# Nanobody against FlbT: substitution rounds

The target is the flagellum biosynthesis repressor protein FlbT from Alphaproteobacteria.

Target sequence: MALKLSLKPGEKFVVNGAVIANGDRRSSLVIQNKVSILREKDIMRQEDVNTPARRIYFPIMLCYLDPDSRAKYIEEFMTRMTEFMSVVEDPEAKARCIEISADVMNSNYYRALMTCKKLFDYEKKRLEYVP

Starting nanobody (VHH), numbered sequentially along the chain: QVQLQESGGGLVQAGGSLRLSCAASGSILVIFRMGWYRQAPGKQRELVAAINGVGSPTYANSVKGRFTISRDNAANTVYLQMNSLKPEDTAVYYCNVKPLTGSLNQEDYWGQGTQVTVSS

The two are predicted to dock like this:
């Protein structure tokens, strides 16, 4: 299925390991083949892997961007997901974890990452509880 | 652009220990792998140890149980603790980093090399 991207001026993304910056004008691109693609804002830095949900996101991102070490990243993903699911009580968060796990097992890494971003919202709401 | 700063080599007697370090700096989005290769005179460069983006190490069979690789993600620094050193460990050790950067250069980055000499 073709992927359509609308890019703001100067917006950066990664396609199959190449980093691309859009020029000075809004652009529209159609990606006609399956590729590894993330906008720069969705690339997680190693120093920012500091919450349980981020520890799930990061190995999935590496599976997507660095397939040569995929087996090791899947091992890390399973460990971190198991830890996360052991403490999750919210049914919606559990459903997201199941969706993410199914997508990782089917090599649907982009979709797994987008679903995993919803766990960031769950985590933020849980941490914002201050009486 | 990535710069590598290596340190920790030198001369040591057999059975001794050395610790190598390599710090990566520059425009780095993610580091997929950091590690060490070595090359003895007249031999091909070989992997010694590497550590991937999630902290999982890989070791050459010849160094398993004697060498330990670790990384400090906040400092983008990799360490190689070399124990029970043998004369056959004598080589130039090169830091190797596979990063995702903001540049079009997709090749690995290599340090200048540091000499490790193990005397009998």
């Amino acid at each position: 299925m073709a992927l359509k991207l609308s890019l703001k001026p100067g917006e950066k993304f990664v396609v199959n390991g190449a980093v691309i910056a859009n020029g000075d004008r809004r652009s529209s691109l159609v990606i006609q083949n399956k590729v590894s693609i993330l906008r720069e804002k969705d690339i997680m830095r190693q120093e920012d892997v500091n919450t349980p949900a981020r520890r799930i996101y990061f190995p999935i991102m590496l599976c997507y961007l660095d397939p040569d070490s995929r087996a090791k990243y899947i091992e890390e993903f399973m460990t971190r997901m198991t830890e996360f699911m052991s403490v999750v009580e919210d049914p919606e968060a559990k459903a997201r974890c199941i969706e993410i796990s199914a997508d990782v097992m089917n090599s649907n890494y982009y979709r797994a990452l987008m679903t995993c971003k919803k766990l960031f919202d769950y985590e933020k709401k849980r941490l914002e509880y201050v009486p | 652009q990535v710069q590598l700063q290596e340190s920790g080599g030198g001369l040591v007697q057999a059975g001794g220990s050395l610790r190598l370090s390599c710090a990566a700096s520059g425009s780095i989005l993610v580091i997929f792998r950091m590690g060490w290769y070595r090359q003895a005179p007249g031999k091909q460069r070989e992997l010694v140890a590497a550590i991937n983006g999630v902290g999982s190490p890989t070791y050459a069979n010849s160094v398993k149980g004697r060498f330990t690789i670790s990384r400090d993600n906040a400092a983008n620094t990799v360490y190689l603790q070399m124990n029970s050193l043998k004369p056959e460990d004598t080589a130039v050790y090169y830091c190797n980093v596979k990063p995702l950067t903001g540049s079009l250069n997709q090749e690995d980055y290599w340090g200048q090399g540091t000499q490790v000499t193990v005397s009998s």

Everything on this page, structures and outcomes alike, was computed; no assay measured any of it.

## L29F and G53T

Now, when it comes to L29F with G53T, predicted binding to FlbT got worse, so the starting design stayed the incumbent. L29, in the binder's CDR1, had packed on the target's I43. The phenylalanine kept that contact and added E40 and R45. In CDR2, G53 had made only slight contact with the target's Q46, F58, L62 and Y73, while T53 packed on L62. Nearby, the binder's V54 lost its contact with P59. More contact did not bring a better prediction. One possible reason is that a large nonpolar ring sits less comfortably beside charged E40 than the smaller leucine did against I43 alone. The round could not separate the two substitutions.

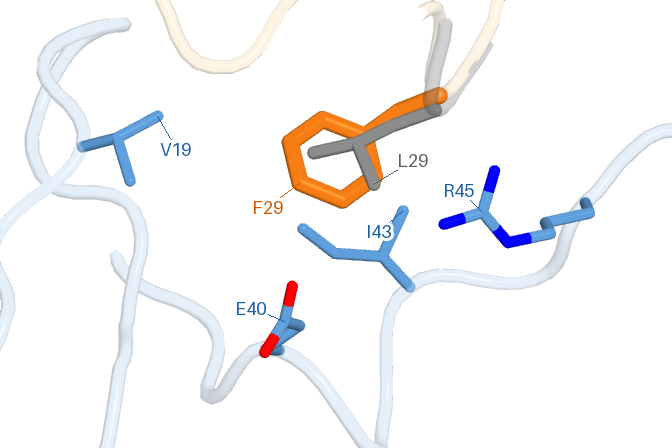
Close-up of L29F, with the old side chain in gray, the new one in orange and target residues V19, E40, I43 and R45 in blue. Here and below, any dashes link polar atoms that lie close in one sampled model; some don't hold up in repeat predictions, and the text doesn't count them.

## L29F and F32S

In the model, L29F with F32S rendered the binder far less sticky toward the target, and the incumbent was kept. F29 again spread beyond I43, this time to V19, E40 and R45 of the target. The other change was also in CDR1, where F32 had packed on the target's L62, L65 and D66. S32 managed only slight contact with D66 and Y73. The binder's L100 picked up a contact with D66. A small, polar serine probably cannot fill the space a phenylalanine occupied against two leucines, although L29F was present too and may have contributed to the loss.

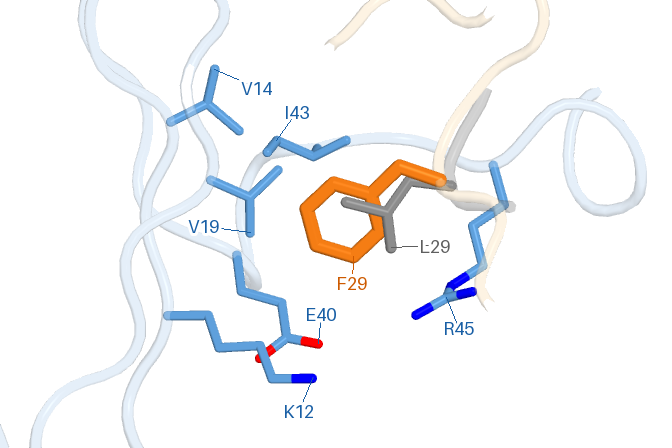
Close-up of L29F in the variant that also carries F32S, with target residues K12, V14, V19, E40, I43 and R45.

## T58D and G102S

The T58D/G102S variant was predicted to bind the target better, and it became the incumbent, carrying D58 and S102 forward. Position 58 lies at the end of CDR2 and had no steady contact with the target either before or after the change. Position 102 is in CDR3. G102 had lightly touched the target's V19, and S102 lightly touched both V19 and K12. These small differences do not explain the gain, and the round did not show which substitution was responsible.

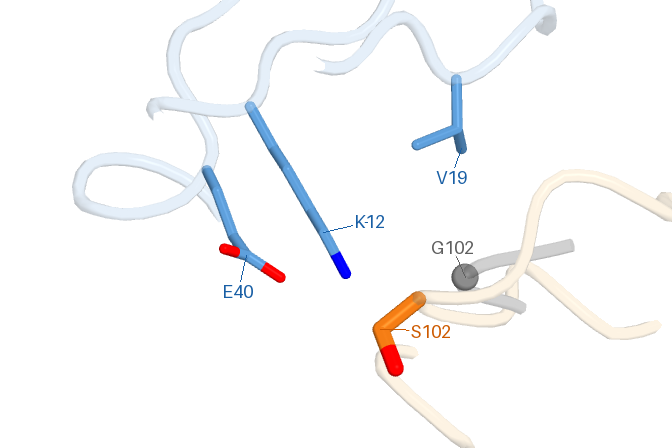
Close-up of G102S, with target residues K12, V19 and E40.

## N52K and S103T

The N52K/S103T variant would presumably show far weaker predicted binding than the incumbent, which therefore stood. N52, in CDR2, had packed on the target's Y73. K52 left that aromatic residue and packed on S69 instead. In CDR3, S103 had only brushed V19, and T103 had no steady contact. The binder's V54 exchanged P59 for F58. A likely contributor is charge: lysine brought a positive group to a part of the target that already has K72. S103T changed little that the contacts could show, but its share was not isolated.

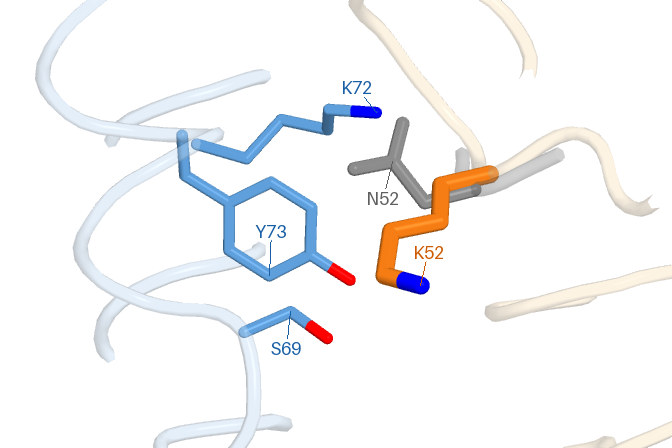
Close-up of N52K, with target residues S69, K72 and Y73.

## I28L, S56Y and L100F

Now, when it comes to I28L, S56Y and L100F together, predicted binding to FlbT got far worse, and none of the three was kept. In the incumbent, the backbone of I28 in CDR1 hydrogen-bonded to the target's R45. S56 in CDR2 lightly touched K72, and L100 in CDR3 lightly touched V14, G17, V19 and L65. The model could not place the variant reliably on the target, so its new contacts cannot be described. Two of the changes put large aromatic rings where smaller side chains had been, which may have been hard to accommodate. The blame cannot be divided among the three.

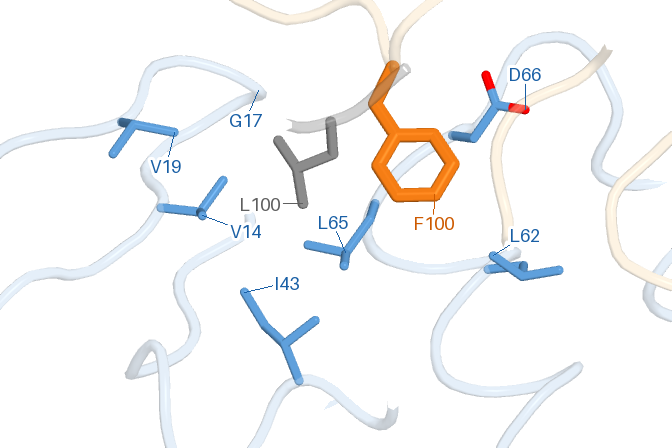
Close-up of L100F, the variant laid onto the earlier design's pose, with target residues V14, G17, V19, I43, L62, L65 and D66.

## L100Y and S102N

In the model, L100Y with S102N rendered the binder no more or less sticky toward the target, and the incumbent was retained. Both positions are in CDR3. L100 had only light contacts, whereas Y100 packed on the target's V14, N16, G17 and L65, and its side chain hydrogen-bonded to the backbone of G17. N102 packed on V19, where S102 had lightly touched V19 and K12. Elsewhere the binder's L29 gained V14 and L104 gained A18, while N52 lost Y73. The contacts do not explain why so many additions left the prediction level. They do suggest that tyrosine can be tolerated at position 100, at least alongside N102.

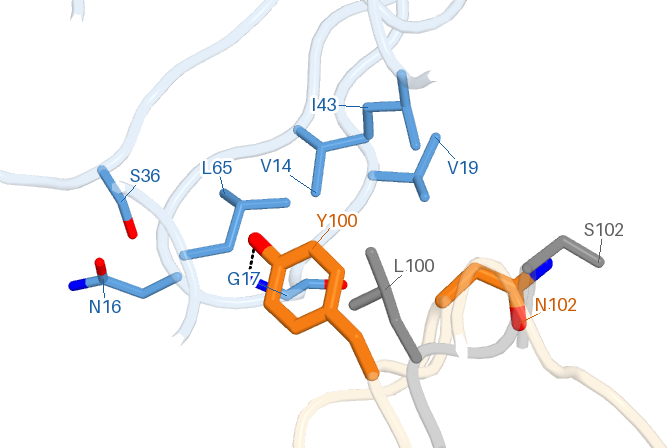
Close-up of L100Y and S102N, with target residues V14, N16, G17, V19, S36, I43 and L65.

## I28V and L29A

The I28V/L29A variant was predicted to bind the target worse, so the incumbent did not change. Both substitutions trimmed nonpolar side chains in CDR1. The backbone hydrogen bond from I28 to the target's R45 was replaced by a slight touch from V28. L29 had packed on I43, but A29 only grazed R45 and Q46. Alanine is probably too small to fill leucine's place against I43. The lost hydrogen bond at position 28 may also have mattered.

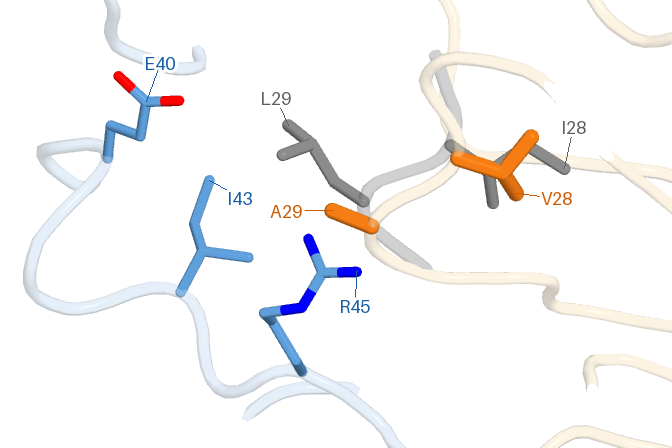
Close-up of L29A and I28V, with target residues E40, I43 and R45.

## L29F and V54Y

The L29F/V54Y variant would presumably show far weaker predicted binding than the incumbent, which stayed in place. F29 packed on the target's E40 and I43 and made a backbone-to-backbone hydrogen bond with Q46. In CDR2, V54 had packed on P59, Y73 and E76, but Y54 kept only E76. The binder's V30 gained F58, and N52 lost Y73. Tyrosine is larger and more polar than valine, and it may have fitted this patch poorly. L29F was also present, so V54Y cannot carry all the blame.

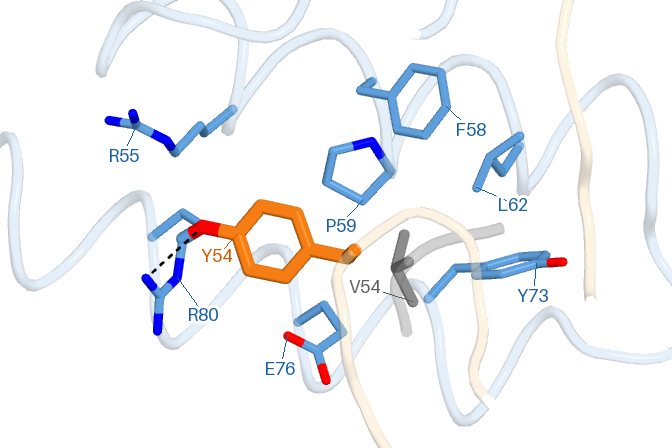
Close-up of V54Y, with target residues R55, F58, P59, L62, Y73, E76 and R80.

## N105G and Q106I

Now, when it comes to N105G with Q106I, predicted binding to FlbT got better, and G105 and I106 joined the incumbent. Both lie late in CDR3. N105 had no steady contact, and G105 lightly touched the target's G17 and V19. Q106 had lightly touched the same two residues. I106 packed on G17 and made a backbone-to-backbone hydrogen bond with it. The binder's V30 also gained a contact with F58. A nonpolar isoleucine may suit this spot better than polar glutamine, since G17 has no polar side chain to pair with. The substitutions were made together, so the gain belongs to the pair.

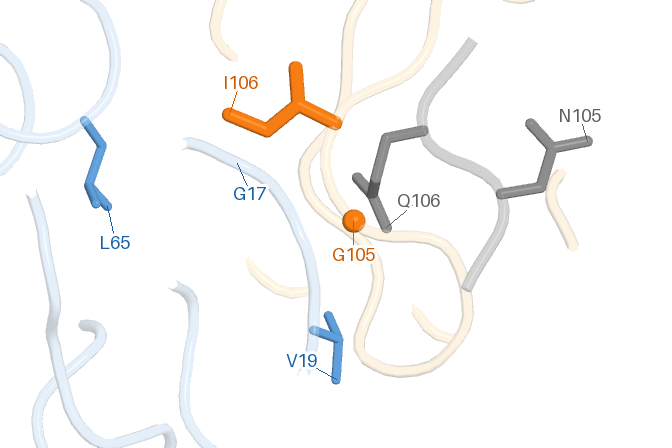
Close-up of Q106I and N105G, with target residues G17, V19 and L65.

## F32Y and S56Y

In the model, F32Y with S56Y rendered the binder far less sticky toward the target, and neither was carried forward. F32 had packed on the target's L62, L65 and D66, while Y32 had no steady contact at all. In CDR2, S56 had been without steady contact and Y56 packed on K72. The whole binder shifted on the target. It lost the backbone hydrogen bond from I31 to Q46, the salt bridge from K98 to D66 and the packing of L100 on I43. Tyrosine's added hydroxyl may have been unwelcome beside the two leucines, but S56Y could also have driven the shift.

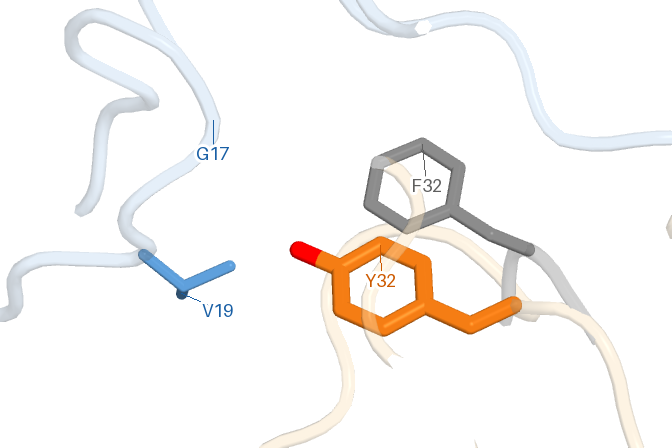
Close-up of F32Y, the old binder laid onto the new pose, with target residues G17 and V19.

## G53A, E107D and D108H

The G53A/E107D/D108H variant was predicted to bind the target better, and all three substitutions entered the incumbent. In CDR2, G53 had used its backbone to hydrogen-bond to the target's Q46. A53 gave that up and packed on F58 and L62. The two CDR3 positions, 107 and 108, had no steady contact before or after. The binder's S56 gained packing on K72, while I28 and I31 lost their backbone hydrogen bonds to R45 and Q46. Alanine's small nonpolar side chain plausibly suits F58 and L62, though the round did not test it apart from the other two changes.

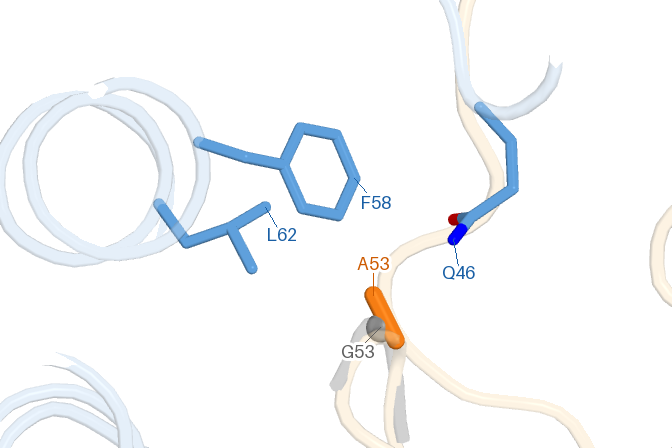
Close-up of G53A, with target residues Q46, F58 and L62.

## L29D and S102G

The L29D/S102G variant would presumably show weaker predicted binding than the incumbent, which was kept. L29 had packed on the target's I43. D29 lost that contact and formed a backbone-to-backbone hydrogen bond with Q46. In CDR3, S102 had been hydrogen-bonding to K12 through its backbone, and G102 had no steady contact. A charged aspartate is a poor chemical match for nonpolar I43, which probably contributed, as may the loss at position 102.

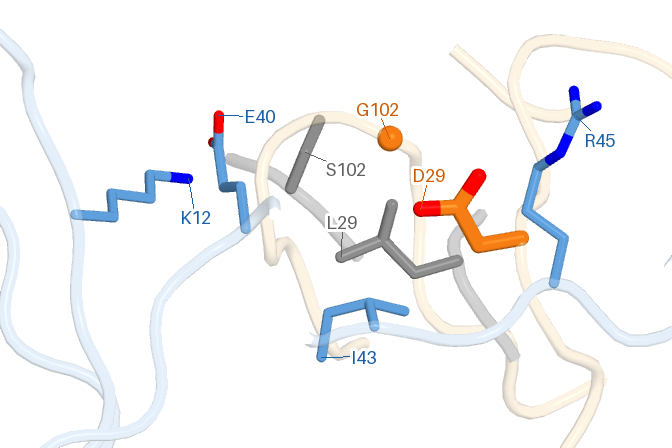
Close-up of L29D and S102G, with target residues K12, E40, I43 and R45.

## F32M and V54P

Now, when it comes to F32M with V54P, predicted binding to FlbT got far worse, and the incumbent held. M32 still packed on the target's L62, L65 and D66, just as F32 had. P54 kept V54's contacts with Y73 and E76 and added L62. Around them, the binder's A53 lost L62 and S56 lost K72. Those modest losses do not account for so large a drop, and the two substitutions cannot be told apart.

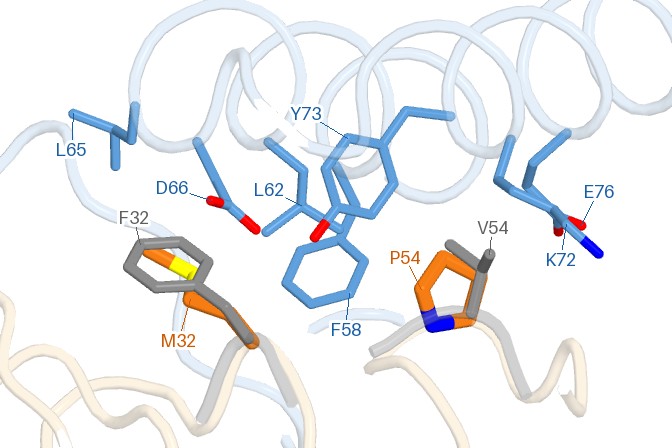
Close-up of F32M and V54P, with target residues F58, L62, L65, D66, K72, Y73 and E76.

## V54Y, S56F and S102A

In the model, V54Y, S56F and S102A together rendered the binder far less sticky toward the target, so the incumbent remained. Y54 packed widely, on the target's F58, P59, L62, Y73 and E76. F56 lost K72 and only grazed E76. In CDR3, the backbone hydrogen bond from S102 to K12 gave way to slight contacts from A102 with K12, V19 and E40. The binder's I106 gained L65, but N52 lost Y73 and A53 lost both F58 and L62. Two bulky rings in CDR2 may have pushed their smaller neighbors off the target. S102A may have added to the loss.

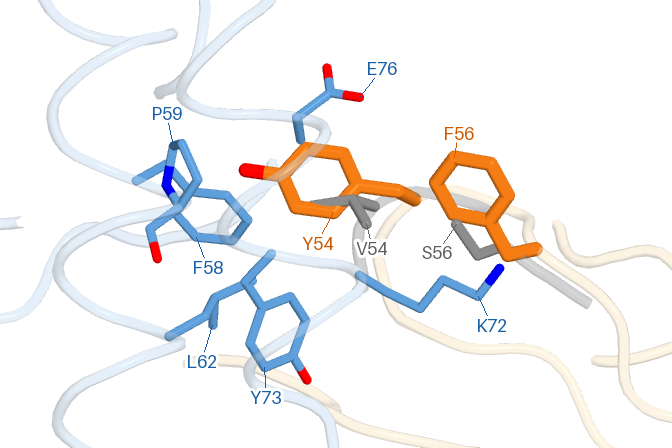
Close-up of V54Y and S56F, with target residues F58, P59, L62, K72, Y73 and E76.

## R33K, N52T and S103P

The R33K/N52T/S103P variant was predicted to bind the target worse, and the incumbent was unchanged. R33 in CDR1 had no steady contact, and K33 lightly touched the target's S69. N52 had packed on Y73, whereas T52 only skimmed S69, K72 and Y73. S103 had brushed V19, and P103 had no steady contact. The binder gained V54 on F58, a backbone hydrogen bond from P57 to K72 and a hydrogen bond from N73 to Q46. It lost L29 on I43, V30 on F58 and the backbone hydrogen bond from S102 to K12. Threonine lacks asparagine's amide group and may have suited Y73 less well, but three changes at once leave the cause open.

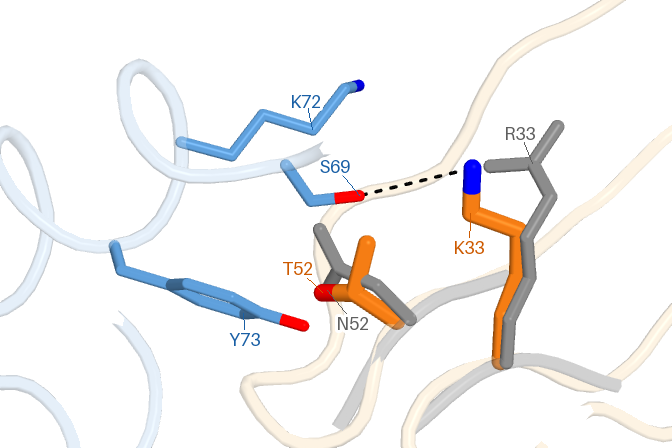
Close-up of N52T and R33K, with target residues S69, K72 and Y73.

## The best design

The best design overall was the incumbent carrying G53A, T58D, G102S, N105G, Q106I, E107D and D108H. Its predicted binding was far better than that of the starting nanobody.

Best design sequence: QVQLQESGGGLVQAGGSLRLSCAASGSILVIFRMGWYRQAPGKQRELVAAINAVGSPDYANSVKGRFTISRDNAANTVYLQMNSLKPEDTAVYYCNVKPLTSSLGIDHYWGQGTQVTVSS

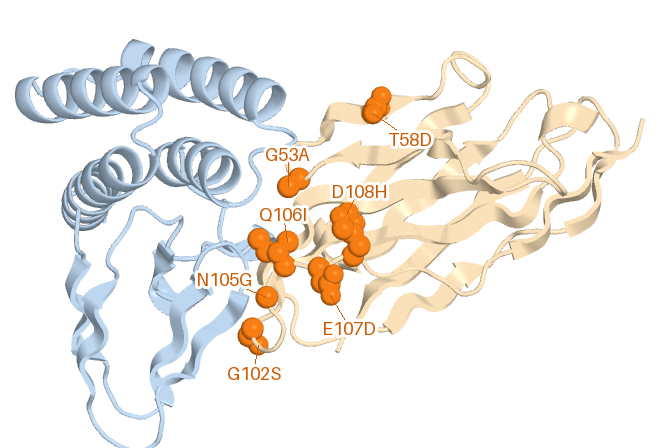
The whole final complex, with the target in pale blue, the binder in pale orange and the side chains that differ from the start as orange spheres.

## What this target wants from a binder

The predictions favor phenylalanine as the CDR1 anchor at 32. It sits on the target's L62, L65 and D66, and serine, tyrosine and methionine there all came with large predicted losses, each alongside another substitution. Leucine at 29 suits I43: alanine, aspartate and phenylalanine all appeared in variants predicted to do worse, so neither trimming, charge nor extra bulk looks promising.

In CDR2, the predictions favor compact side chains. V54 faces Y73 and E76, and both tyrosine and proline accompanied large losses. A small nonpolar residue at 53 can meet F58 and L62; alanine came with a gain, threonine with a loss. Serine at 56 is the safer choice near K72, since every aromatic replacement was in a variant predicted to do much worse. Asparagine at 52 is favored over lysine or threonine, although its contact with Y73 also disappeared in a variant that held level.

In CDR3, isoleucine at 106 is favored against G17, in company with glycine at 105. Serine at 102 can offer its backbone to K12; glycine and alanine there came with losses, while asparagine held level alongside Y100. Position 100 accepts leucine, and perhaps tyrosine, near V14 and I43. K98 was never substituted, but its positive charge matches D66 and D68 and is worth keeping.

The gains that came with changes at 58, 107 and 108 have no contact at those positions to explain them, so they are weaker guides. Above all, added contacts alone did not predict improvement: several variants touched more of the target at a substituted position and still fared worse.